Target, a DnaD domain protein from Erysipelothrix sp.: MWWKKPHINRRDWIIDQFEHLNISHQEMALLLMIDLLNQQQETISPSLLAKKLAITDQELDTLLHRLMSRNMVDILTNNHEVTFSIDGVFVQSSPYDELTHDLLSAFEKEFGRPLSAAEMLKLNDLSAHFDEKIIIYGLREAIINQKLSMNYIERIVRSKK

Starting design, a 63-residue minibinder: SLELTEEDKKEFLEEFKKLLKRFYSKDGKDDDFDFDVLSGLSKNDARNLFKIALARWIEKKKQ

The site comprises the target's helical stretch from D57 to S69, its S45–P46–S47 segment, and its strand and loop residues from D74 to F84. Binder helix 3 supplies most contacts, supported by helix 1. All structures and outcomes are computed, and none has been confirmed by experiment.

The first variant, N48A/L54A/E59K, is classified by prediction as strongly affinity-reducing relative to the start. In helix 3, E59 hydrogen-bonds to target S45 and S47, whereas K59 only rests against S45. A48 loses a hydrogen bond to the target M68 backbone, and A54 scarcely reaches target T77. New bonds to target S69 apparently fail to compensate.

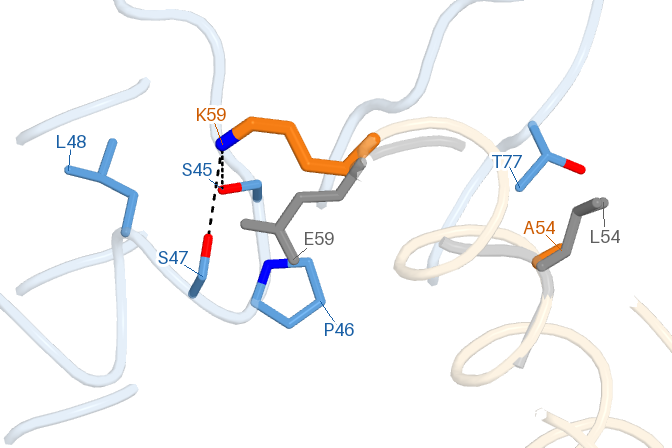
E59K and L54A near target S45, S47 and T77, with old side chains gray, new ones orange and target residues blue. Each close-up shows one of several predicted models, with close polar atoms joined by dashes; some don't hold up in repeat predictions, and the text doesn't count them.

F23W/L49A/L54D is predicted to be unfavorable for binding. F23, in helix 1, lies against target D61, T62 and H65; tryptophan keeps only the H65 packing and bonds to the D61 backbone. Binder positions 24, 49 and 52 all lose contact with target H65, which may outweigh a new hydrogen bond from D54 to target T77.

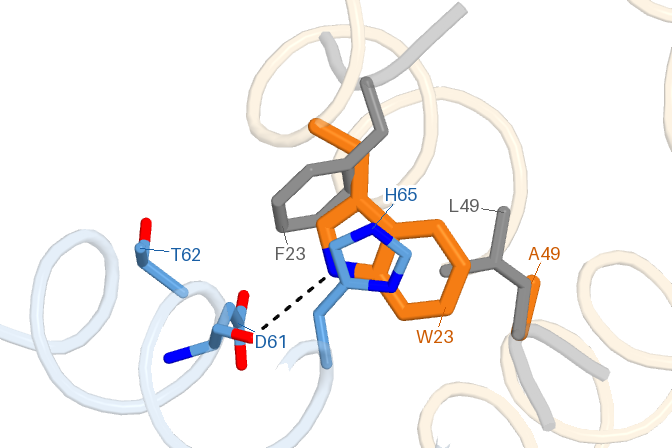
F23W and L49A beside target D61, T62 and H65.

According to the prediction, F23Y/Y24K/E59L makes the binder much worse at holding the target. L59 touches target S45 and V82, but its hydrocarbon side chain cannot accept hydrogen bonds from the serines. Y23 retains only target H65, and K24 loses its bond to that histidine, so either helix could contribute to the decline.

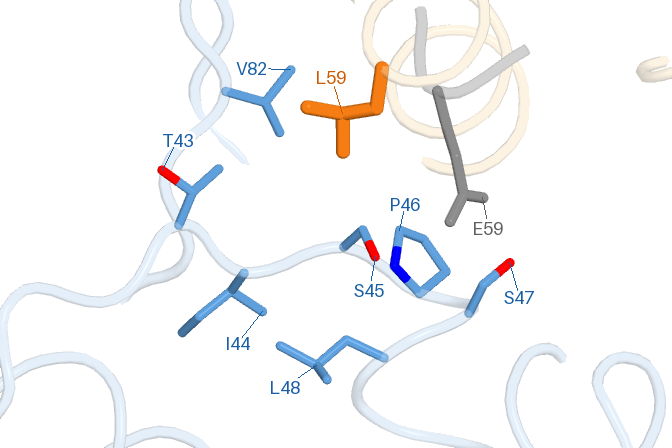
E59L among target S45, P46, S47 and V82.

For D8E/K17R/N48I, we expect binding on par with that of the best design so far, still the start. Positions 8 and 17 in helix 1 make no stable target contact. I48 trades a backbone hydrogen bond for broader packing across target H65, M68 and S69, while binder D45 replaces Y24 in bonding to the histidine. These exchanges may roughly cancel, and the changes are not kept.

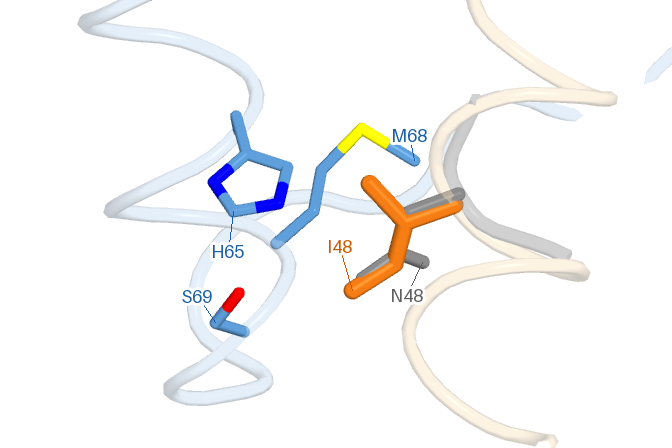
N48I near target H65, M68 and S69, with the old binder laid onto the new pose.

Y24R/L54F/A55V/E59P probably leaves the binder attached far less tightly, as modelled. F54 and V55 add contacts with target V82 and F84, respectively, but R24 and P59 disengage, and contacts from binder I58 and K62 disappear. Proline removes the serine-binding carboxylate and may also distort the end of helix 3.

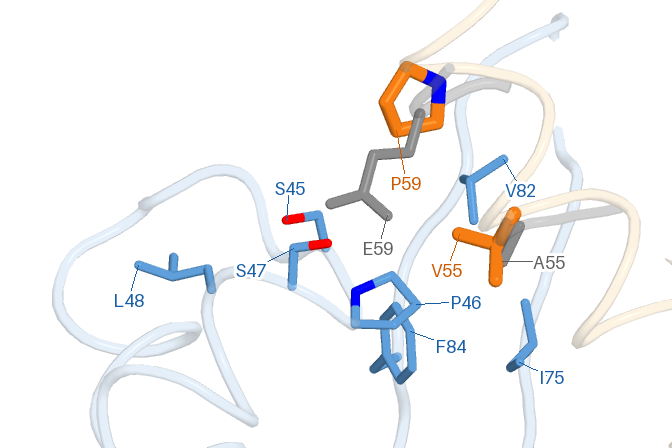
A55V and E59P near target S45, S47, V82 and F84.

The computed classification of Y24F/D45N/I58L/K62Y is roughly affinity-neutral. F24 lacks the hydroxyl that bonds to target H65, and N45 stays peripheral. L58 keeps target V82 but leaves H80, against which binder Y62 now packs in place of a backbone hydrogen bond. Both lost bonds seem dispensable here, and the start is retained.

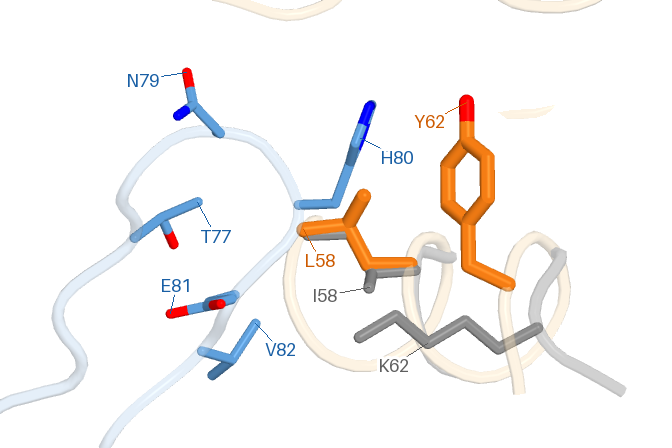
I58L and K62Y beside target H80 and V82.

F23N/A55R/I58T/E59D is modelled as highly unfavorable for binding. No reliable pose emerges, so contacts cannot explain the result. Arginine may be too large for the space A55 occupies against target P46 and V82, and aspartate may be too short to reach the target serines.

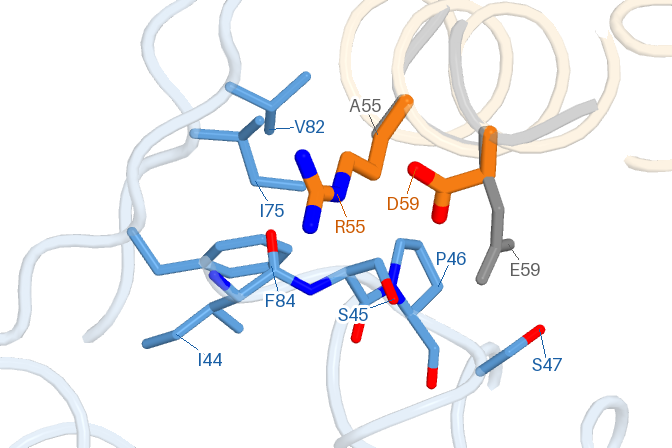
A55R and E59D laid onto the earlier design's pose, near target S45, P46, S47 and V82.

The prediction has K9R/R22L/Y24F/R56Y making the binder worse at holding the target. R56, in helix 3, forms salt bridges with target D57 and D61. Tyrosine lies against target P46 and D61 and hydrogen-bonds to the latter, but gives up D57. L22 still touches target Q58, and R9 makes no contact. Reduced contact of F24 and I52 with target H65 may add to the cost.

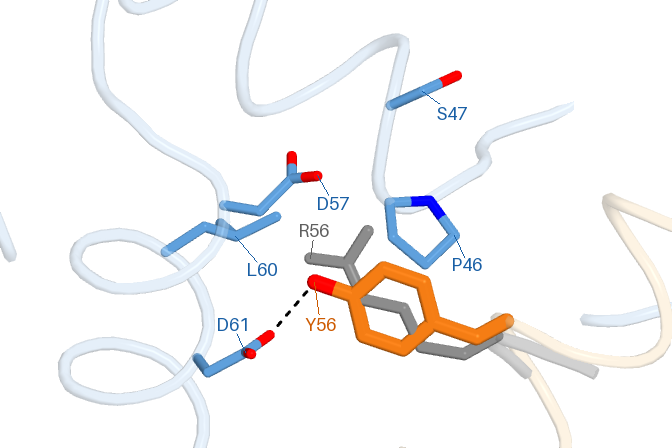
R56Y beside target P46, D57 and D61.

With E3P/R22L/D27T/R56W, binding is expected to be stronger than that of the best design so far. W56 gives up the salt bridges but spreads over target P46, S47 and D57 and hydrogen-bonds to D61; binder E59 also gains contact with target P46. Loop positions 3 and 27 lie outside the interface, and L22 stays against target Q58. The indole, a broad ring with a hydrogen-bond donor, is the likeliest contributor, although it is not tested alone. All four changes are carried forward.

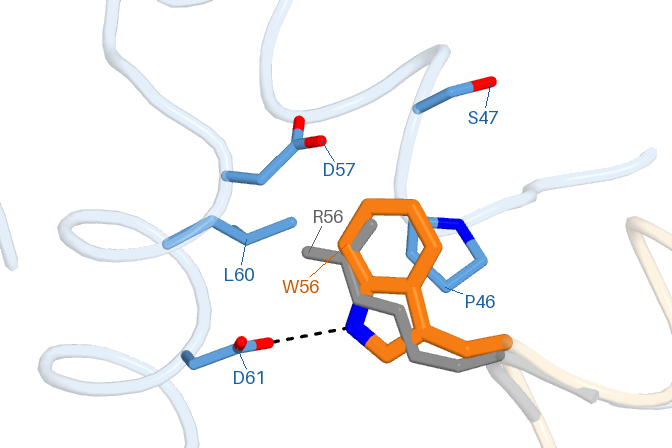
R56W beside target P46, S47, D57 and D61.

S1H/A55Q/E59K/K62L is predicted to leave the binder holding the target far less tightly. The binder cannot be placed with confidence, so any explanation is tentative. Glutamine may crowd position 55, while lysine at 59 cannot accept the hydrogen bonds that glutamate receives from target S45 and S47.

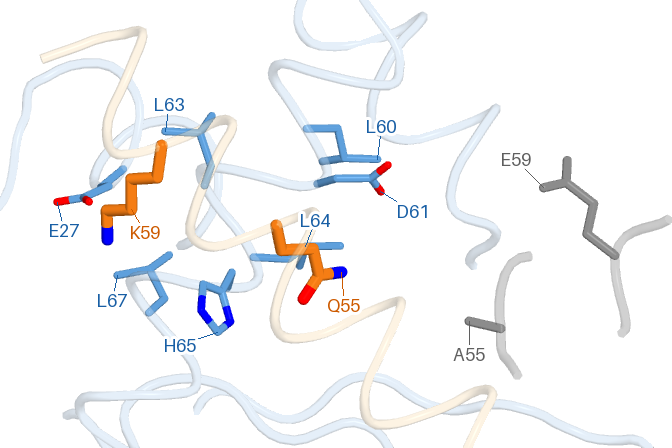
E59K and A55Q laid onto the earlier design's pose, with target L60, D61, L64 and H65.

L2I/D8E/N48I falls in the approximately affinity-neutral class by prediction. I48 again covers target H65, M68 and S69, and binder R47 gains a salt bridge to target D74. Possibly offsetting this, I2 and K62 lose their contacts with target H80, and L49 leaves target H65. The variant is not adopted.

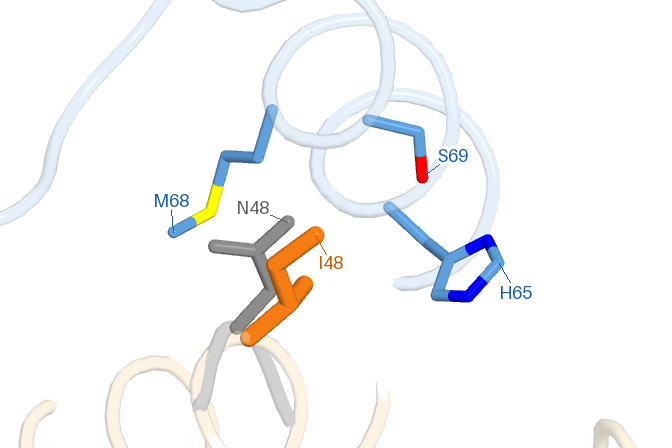
N48I against target H65, M68 and S69.

For binding to the target, F23D/L49Q/I52T/W56F is computed to be very unfavorable. There is no dependable pose from which to read contacts. The first three changes make polar the hydrophobic residues surrounding target H65, including I52, which also meets target L64 and M68. In addition, D23 could repel target D61, to which the F56 ring cannot donate a hydrogen bond.

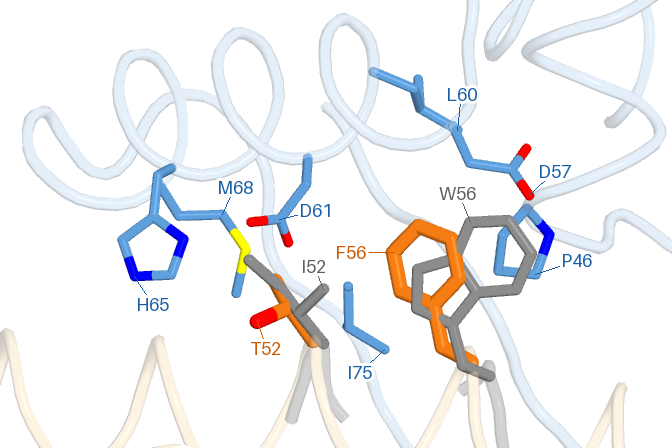
W56F and I52T with target P46, D61, H65 and M68.

By the prediction, N44K/D45E/N48I makes the binder better at holding the target. In helix 3, N44 has no stable contact, whereas K44 hydrogen-bonds to target N71 and the S69 backbone. E45 turns a glancing contact with target H65 into packing and a hydrogen bond, though L49 leaves that residue. I48 packs as in two earlier neutral variants, suggesting that the gain involves the longer reach at 44 and 45, perhaps together with I48. All three changes are carried forward.

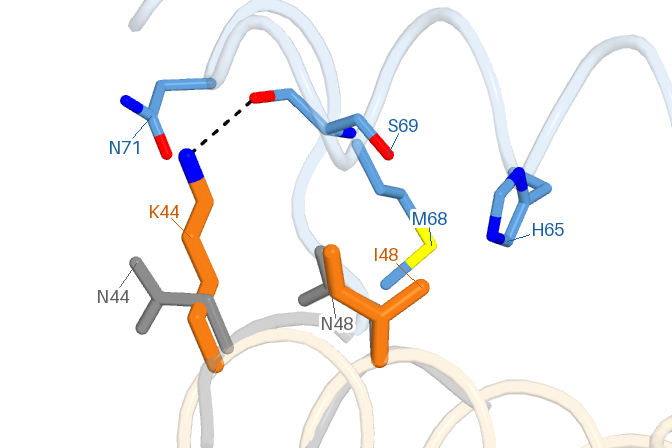
N48I and N44K near target H65, M68, S69 and N71.

For S1I/L22V/E45D/A55K, we expect much weaker binding than for the best design so far. Its placement is uncertain, leaving no contacts to compare. A55 now sits against target P46 and I75, a nonpolar setting that plausibly cannot accommodate a long, charged lysine; shortening residues 22 and 45 may also matter.

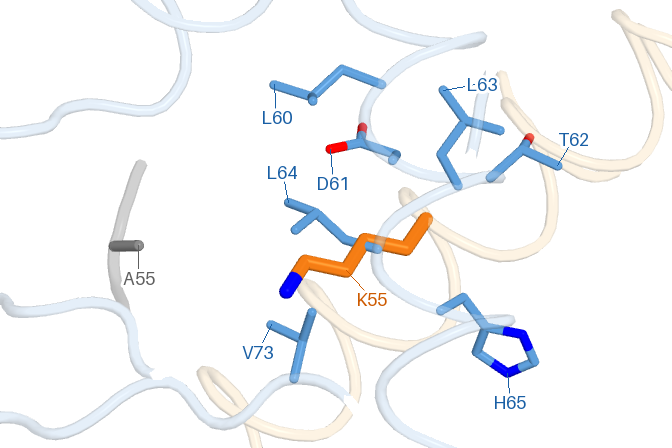
A55K laid onto the earlier design's pose, with target D61, L64, H65 and V73.

L19R/Y24A/E45D/A55S likely loosens binding considerably, according to the computation. R19 adds a salt bridge to target D61, but neighboring F23 loses target D61 and T62, and K44 loses target N71. A24 makes no contact, D45 bonds to target H65 without packing, and S55 exchanges target P46 for V82. Disturbed helix 1 packing and a hydroxyl in nonpolar surroundings are both possible causes.

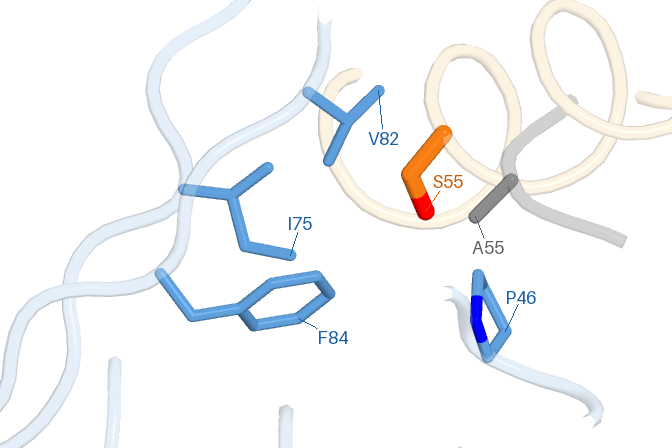
A55S among target P46, I75, V82 and F84.

The predicted effect of L22I/K44L/E45S/I48V on binding is strongly unfavorable. L44 and S45 forfeit the hydrogen bonds to target S69, N71 and H65. V48 no longer reaches target S69, I22 loses target D61, and the binder shifts position. This is consistent with a need for long polar side chains at 44 and 45.

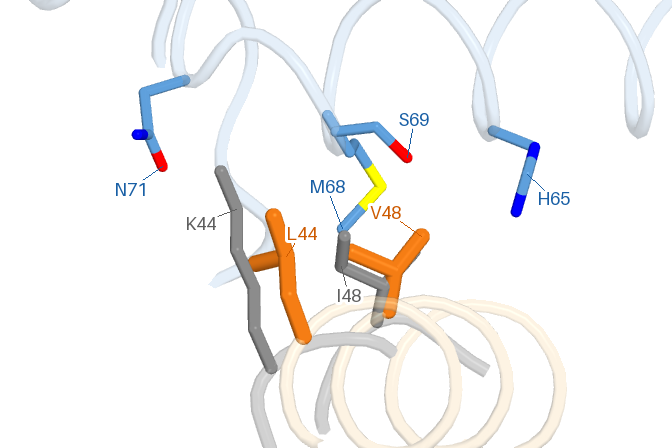
I48V and K44L near target H65, M68, S69 and N71.

As modelled, S1N/E45Q/K51R makes the binder worse at holding the target. R51 keeps the salt bridge to target D74 but loses lysine's hydrogen bond to the target I75 backbone. Q45 disengages from target H65, although binder Y24 bonds to it again. Either loss could be responsible; position 1 has little contact to lose.

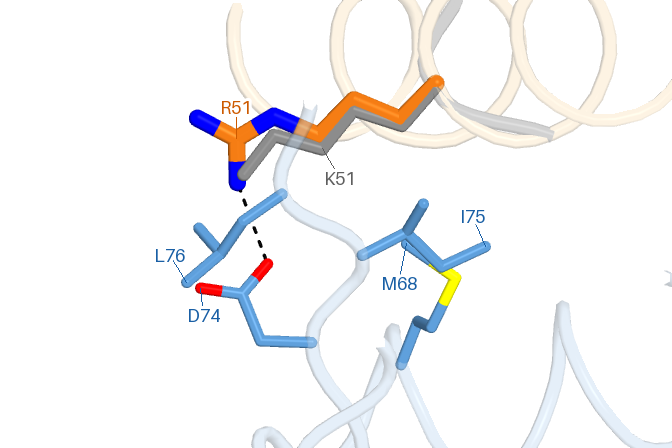
K51R beside target M68, D74 and I75.

The best design overall, predicted to bind far better than the start, combines E3P, R22L, D27T, N44K, D45E, N48I and R56W: SLPLTEEDKKEFLEEFKKLLKLFYSKTGKDDDFDFDVLSGLSKKEARILFKIALAWWIEKKKQ

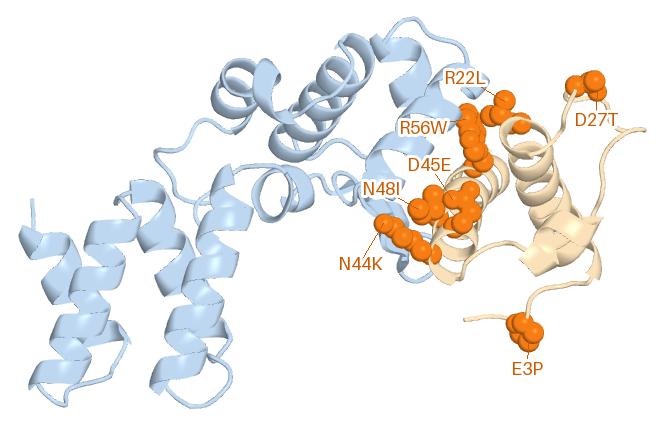
The whole final complex, with the target pale blue, the binder pale orange and side chains that differ from the start as orange spheres.

Because every variant carries several changes, preferences at single positions are inferences. The predictions favor an interface carried by helix 3, with a hydrophobic center and polar groups at both ends. Binder I48 and I52 cover target H65 and M68, while L19, L22 and F23 from helix 1 add nonpolar packing around target D61. W56 provides a broad ring over target P46 and a donor for target D61, and L54 and I58 meet target T77 and V82. The favored polar partners are E59 for target S45 and S47, K51 for target D74 and the I75 backbone, E45 for target H65, and K44 for target S69 and N71.

The predictions also favor keeping alanine at 55 and glutamate at 59, since every variant replacing either fares far worse. They argue against replacing F23, making the hydrophobic center polar, shortening residues 44 and 45, and placing proline in helix 3.